# Designing a minibinder for DOPA 4,5-dioxygenase

The target was DOPA 4,5-dioxygenase from Dikarya.

Target sequence: MADPSLYTYPSPLKGYEDLPTLPDEKNDSGPNAKSYINPPSATKSSAYTQFPSPITNGTRGGFDIHIYFQQTSESQTTYAKQLHERIRREFPELRVYSLFERPIGPHPIGMFEVNVFTPEQFGAFVSWLVVWRGPLSALVHPNTGEDLRDHSQRATWLGQPFPLDLGLLRELTSKA

Starting minibinder: MEEVKEFLKEAIDFLDDKELKIFVYLLREHPDVLVKYFESNPLDNKDEVEYFVHEFADFLRSFGNEFGIEEILEE

Predicted structure:
Amino acid sequence: MADPSLYTYPSPLKGYEDLPTLPDEKNDSGPNAKSYINPPSATKSSAYTQFPSPITNGTRGGFDIHIYFQQTSESQTTYAKQLHERIRREFPELRVYSLFERPIGPHPIGMFEVNVFTPEQFGAFVSWLVVWRGPLSALVHPNTGEDLRDHSQRATWLGQPFPLDLGLLRELTSKA
Amino acid sequence: MEEVKEFLKEAIDFLDDKELKIFVYLLREHPDVLVKYFESNPLDNKDEVEYFVHEFADFLRSFGNEFGIEEILEE
Repeated sequence: MADPSLYTYPSPLKGYEDLPTLPDEKNDSGPNAKSYINPPSATKSSAYTQFPSPITNGTRGGFDIHIYFQQTSESQTTYAKQLHERIRREFPELRVYSLFERPIGPHPIGMFEVNVFTPEQFGAFVSWLVVWRGPLSALVHPNTGEDLRDHSQRATWLGQPFPLDLGLLRELTSKA
Repeated sequence: MEEVKEFLKEAIDFLDDKELKIFVYLLREHPDVLVKYFESNPLDNKDEVEYFVHEFADFLRSFGNEFGIEEILEE
């Protein structure tokens, strides 16, 4: 049975319910012209410098990015190998694993994994990957300690998504 | 067999105390879970061992959280 909690979400206004109504006024000029005037905040969101809870901060990595390729396609495999090299040259500080030209774990086709550790790295790498992924899809998921949720509810895809083999993770969750 | 030896060497260096406690717990109480894990994540090539140790660490922590045993093991 599917876990019902995977389909429910807290309110995005939790903790903000008692604040004054936002203004409807819009900026007349400048870079934000014709968009809402937003009330100023004394500090920037902590999301600029730390991943929001429950995403892991630190050396284990906040996000895993899996870049997929159909390993039976010579052209996709060649592109994946070239992209893998380019990532290592562009982002030497990121953790980049070997290419797997076969299914492993939940991954249904060939893939390689890249880890990012900070919001700055996430923003830089993900925006860069939007440009350079070519025909390849990528799974972007956080590390929160809840692997089933991280690979399902919390997953984001660049390009066409692929069905993951989550059987083991579902089995463990059903026993809990 | 070289793959298994390299996996264990890397695991000793990489896994922290919590992850090791969860691993020992699984060996004693739920060895079928470990069998299923390694059937899904076969150790075919010793050059891939670092990746599999890192994934195994994540699996151990996820198991601890899902079963709520991480808090118990800290006692």

All structures and binding outcomes described here were predicted by computation, not measured.

## Helices 3 and 4 of the binder

The first variant, F52W/D58E/F59H/F67L, altered the binder's helix 4. F52 had rested against target F100 and I104, D58 near the like-charged target D64, F59 against target L172, and F67 against target K175 and A176. When these mutations were applied, predicted binding weakened. No reliable bound arrangement emerged, so contacts could not explain the loss.

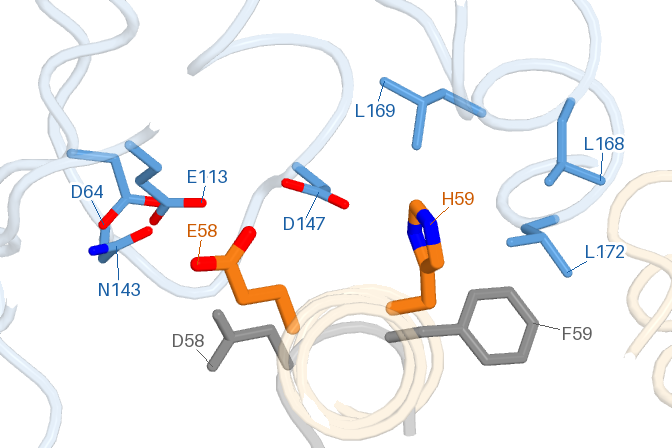
D58E and F59H near target D64, D147, L168 and L172, with old side chains gray, new ones orange and target residues blue. Dashes in these pictures mark polar contacts in a single prediction; the text counts only contacts that most of the models share.

S40Y/F59L changed a helix 3 serine that only grazed target G105, along with the phenylalanine beside target L172. With this pair, predicted binding came out stronger than for the starting design, and the variant became the parent sequence for further mutations. Y40 lay against target G105, D165, G167 and L168, hydrogen bonding to D165 and the backbones of G105 and L168. L59 reached both target L168 and L172. Fuller coverage of this nonpolar patch probably helped, though the mutations' shares could not be separated.

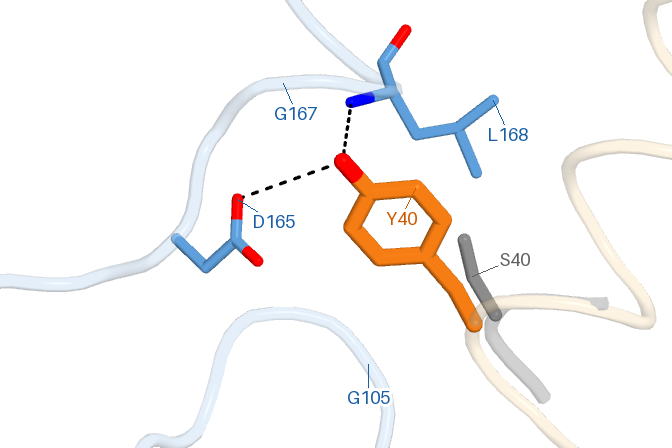
S40Y beside target G105, D165, G167 and L168.

D16Y/E55Y replaced a loop aspartate with no lasting target contact and a helix 4 glutamate near the acidic target D64 and E113. The predicted verdict was strongly unfavorable. The binder could not be placed reliably, leaving the cause unclear. Removing a repulsive charge was evidently no guarantee of improvement.

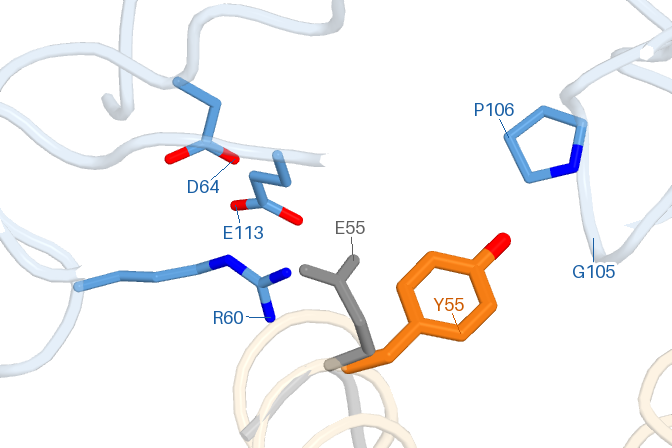
E55Y among target R60, D64, P106 and E113.

Y40W/F67N exchanged the tyrosine lying along target G105 and L168 and the phenylalanine against target K175 and A176. It produced tighter predicted binding and became the parent sequence. W40 retained hydrogen bonds to target G105 and D165 while reaching P106 and L169. N67 hydrogen bonded to the backbone of target L172. Either the broader ring or the polar partner for the end of the target's helix could have accounted for the gain.

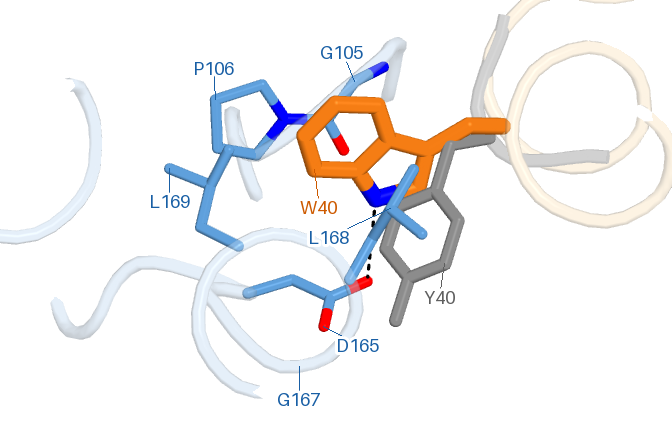
Y40W beside target G105, P106, D165, L168 and L169.

## Around target L168 and L172

In H30Y/V33S/D44E/F63Q, binder H30 had touched target K175, V33 target L172, and F63 both, while D44 had no stable partner in this parent sequence. When the mutations were applied, binding was expected to weaken. Y30 kept its contact and E44 formed a salt bridge with target R102, but S33 only brushed L172 and Q63 lost K175. Surrounding a target leucine with polar side chains may have cost more than the salt bridge returned.

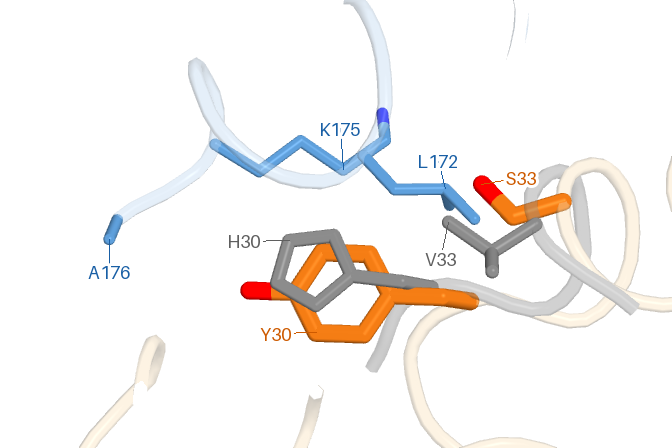
H30Y and V33S near target L172, K175 and A176.

W40Y/G64A changed the tryptophan spanning target G105, P106, L168 and L169, and a helix 4 glycine with no lasting target contact. Predicted binding came out weaker than for the parent sequence. Y40 no longer reached target P106 or L169, binder Y37 and L59 lost target L168, and A64 gained no partner. Reduced nonpolar contact was a plausible cause, but could not be blamed on tyrosine alone.

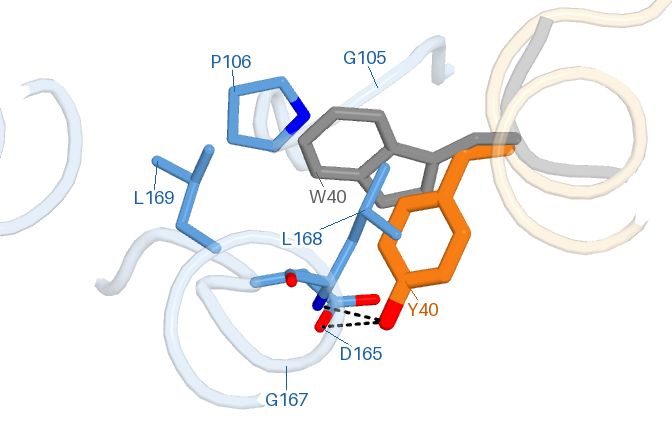
W40Y beside target G105, P106, D165 and L168.

## The target's strand and neighboring loops

H54M/A57N altered helix 4 where H54 hydrogen bonded to target Y97 and A57 grazed target R60. The computed verdict was strongly unfavorable. M54 only skimmed target R60, R95 and Y97, and N57 found no partner. Methionine could not replace the histidine's hydrogen bond, which may explain part of the loss.

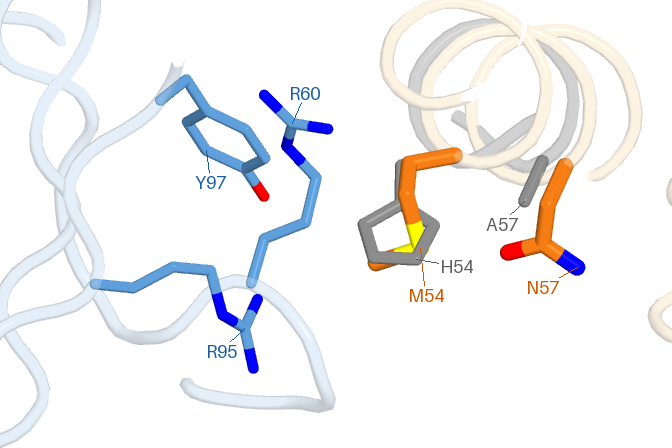
H54M and A57N near target R60, R95 and Y97.

E48Q/F52W changed two helix 4 residues touching target F100. E48 also formed a salt bridge with target R102, and F52 met target I104. The pair produced much looser predicted binding. Q48 traded the salt bridge for hydrogen bonds to target S98 and the L99 backbone, while W52 gained no new partners. The lost charge or the larger ring may have unsettled the fit, since binder W40 also lost its bond to target D165.

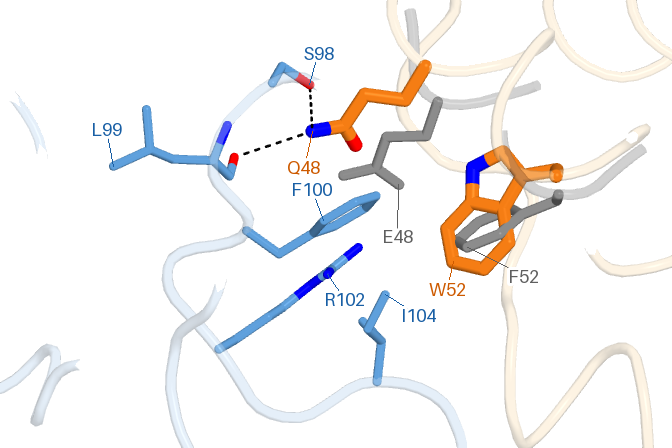
E48Q and F52W near target S98, F100, R102 and I104.

## The acidic side of the target

W40R/E66D replaced the tryptophan covering target P106, L168 and L169, and shortened a helix 4 glutamate near target E146 and T173. When it was applied, modelled binding weakened. R40 formed a salt bridge with target D165 but gave up the ring's packing, and D66 stood clear of E146. Better charge pairing apparently did not make up for the lost nonpolar surface.

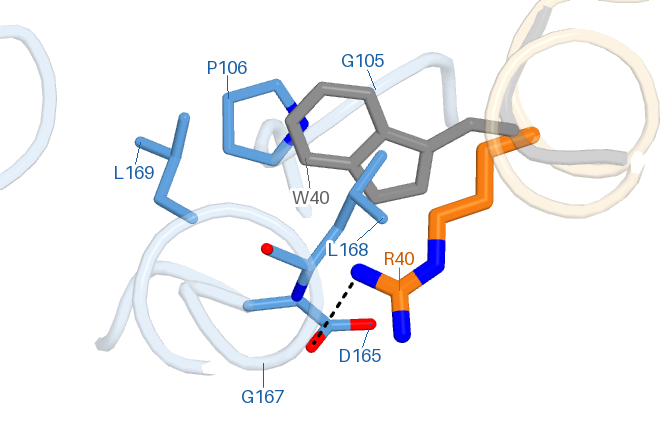
W40R beside target G105, P106, D165 and L168.

In A57G/D58L, binder A57 had grazed target R60, while D58 had paired with that arginine despite lying near target D64. Predicted binding came out far weaker than for the parent sequence. Both replacements made only glancing contacts. Leucine offered little to these polar surroundings, and glycine may have destabilized helix 4.

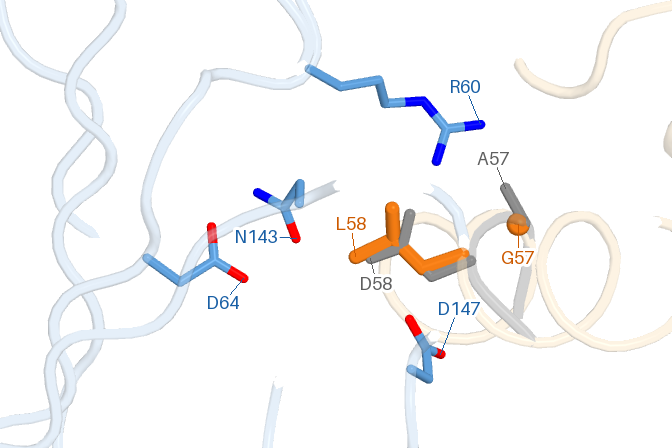
D58L and A57G near target R60, D64, N143 and D147.

K36P/E55D/N65D/E66R involved both helices. Binder K36 had touched target L168 and formed a salt bridge with E171, and N65 had hydrogen bonded to the target G145 backbone. Binder E55 and E66 had faced the like charges of target E113 and E146. The predicted verdict was strongly unfavorable. D55 paired with target R60, but P36 lost the salt bridge, D65 lost the hydrogen bond, and R66 made only faint contacts. Proline may also have distorted helix 3.

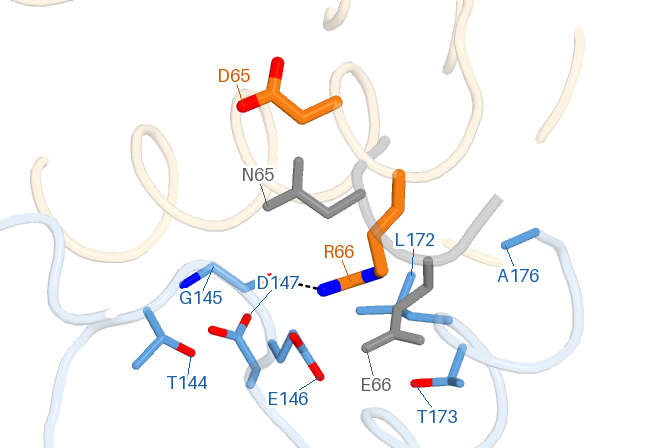
E66R and N65D near target G145, E146, D147 and T173.

V33L/Y37M/W40Y/E55K changed helix 3 residues against target L172 (V33) and L168 (Y37 and W40), together with the glutamate near target E113. It produced tighter predicted binding and became the parent sequence. L33 touched target L172 and K175, M37 kept L168, and Y40 covered G105, P106 and L168. K55 formed salt bridges with target D64 and E113. Turning repulsion into attraction was a likely contribution, although no variant isolated it. Tyrosine at position 40 had now appeared in both gains and losses, suggesting that the accompanying mutations mattered.

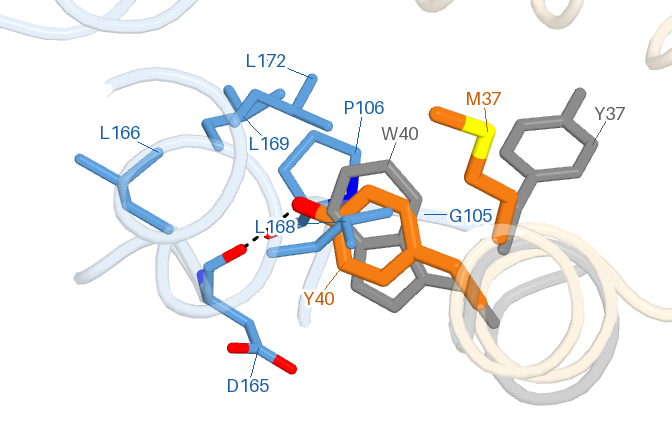
W40Y and Y37M near target G105, P106, D165 and L168.

## Around target R102 and along helix 3

In P42V/D47S/Y51F/N65D, binder P42 had rested on target R102 and I104. Binder D47, Y51 and N65 had hydrogen bonded to target S98, E113 and G145, respectively. When the mutations were applied, predicted binding weakened. V42 made a backbone hydrogen bond to target R102 and F51 kept the ring contacts, but the bonds from positions 47, 51 and 65 disappeared. Those polar groups probably mattered collectively.

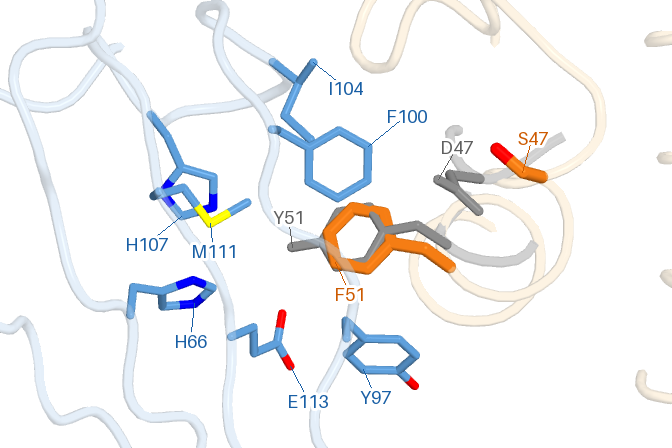
Y51F and D47S, with target Y97, F100, I104, M111 and E113.

E19Y/E48R/N65Y/E66L replaced the binder's salt-bridge partners for target R60 (E19, in helix 2) and R102 (E48), the asparagine bonded to target G145, and the glutamate against target E146 and T173. Predicted binding came out far weaker, and the binder shifted position. Y19 and L66 had no stable contacts, and Y65 lay against target L172. R48 hydrogen bonded to the target backbone but stood beside the positive R102. Losing the salt bridges probably contributed.

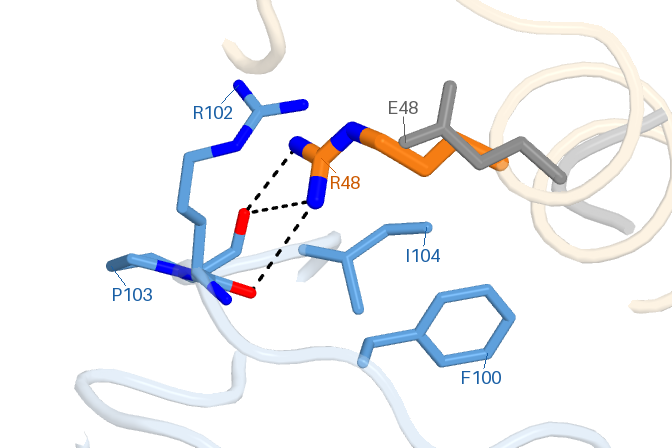
E48R beside target F100, R102, P103 and I104.

L43I/D44R changed the binder loop between helices 3 and 4, where L43 had no lasting target contact and D44 paired with target R102. The computed verdict was neutral, and the parent sequence was retained. I43 still had no partner, while R44 lay against R102 despite their like charges. New backbone hydrogen bonds from binder N41 and P42 may have compensated, and the salt bridge appeared dispensable.

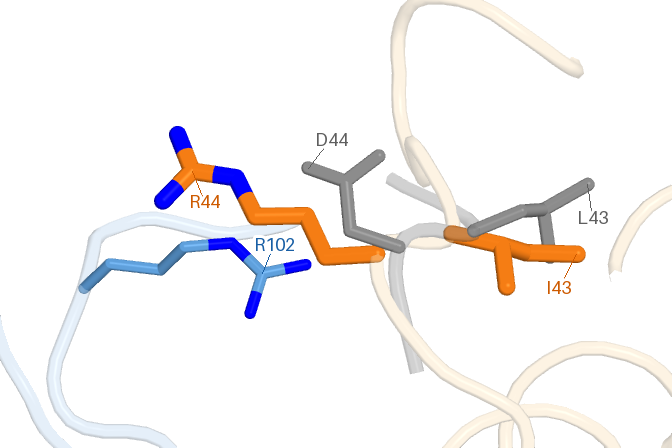
D44R and L43I near target R102.

Y25F/M37R changed a helix 2 tyrosine grazing target A176 and the methionine against target L168. It produced looser predicted binding. F25 lost touch with the target and R37 only brushed L168. A charged side chain probably suited this leucine poorly, though the missing tyrosine hydroxyl could also have mattered.

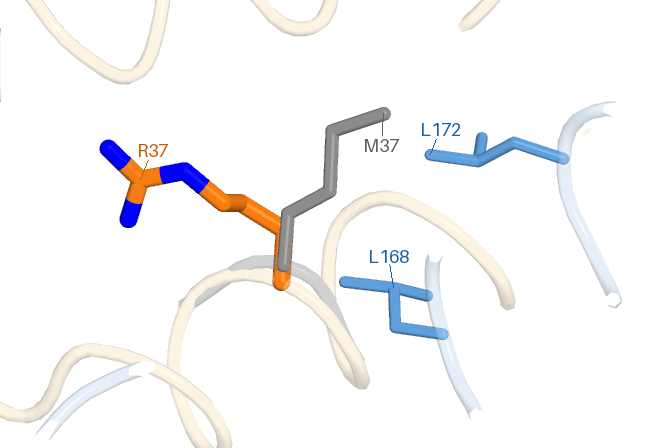
M37R near target L168 and L172.

## What the target asks of a binder

The best design combined V33L, Y37M, S40Y, E55K, F59L and F67N. Its interface was modelled with confidence, and its predicted binding was far stronger than that of the starting design.

Final sequence: MEEVKEFLKEAIDFLDDKELKIFVYLLREHPDLLVKMFEYNPLDNKDEVEYFVHKFADLLRSFGNENGIEEILEE

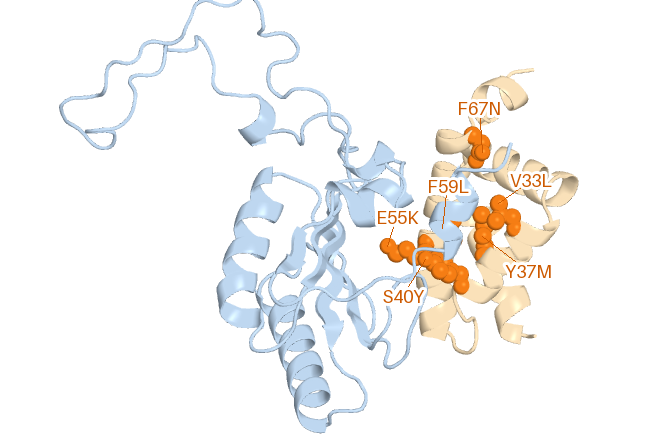
The final complex, with the target pale blue, the binder pale orange and side chains that differ from the start as orange spheres.

Because every variant combined mutations, the preferences at single positions remained inferences. The predictions favored nonpolar side chains at binder positions 33, 37, 59 and 63, around target L168 and L172. They also favored an aromatic ring at position 40, either tyrosine or tryptophan, between target G105 and L168. Binder Y51 supplied another ring among target Y97, F100 and I104, with a hydroxyl for E113.

Among polar contacts, the predictions favored lysine at position 55 facing target D64 and E113, and keeping binder K36 opposite target E171, E48 opposite R102, and E19 opposite R60. Hydrogen-bonding side chains suited positions 47, 54, 65 and 67, while position 44 tolerated either charge. The changes to avoid, by these predictions, were polar or charged residues against the target's leucines, nonpolar replacements for established polar contacts, and proline or glycine introduced into the binding helices.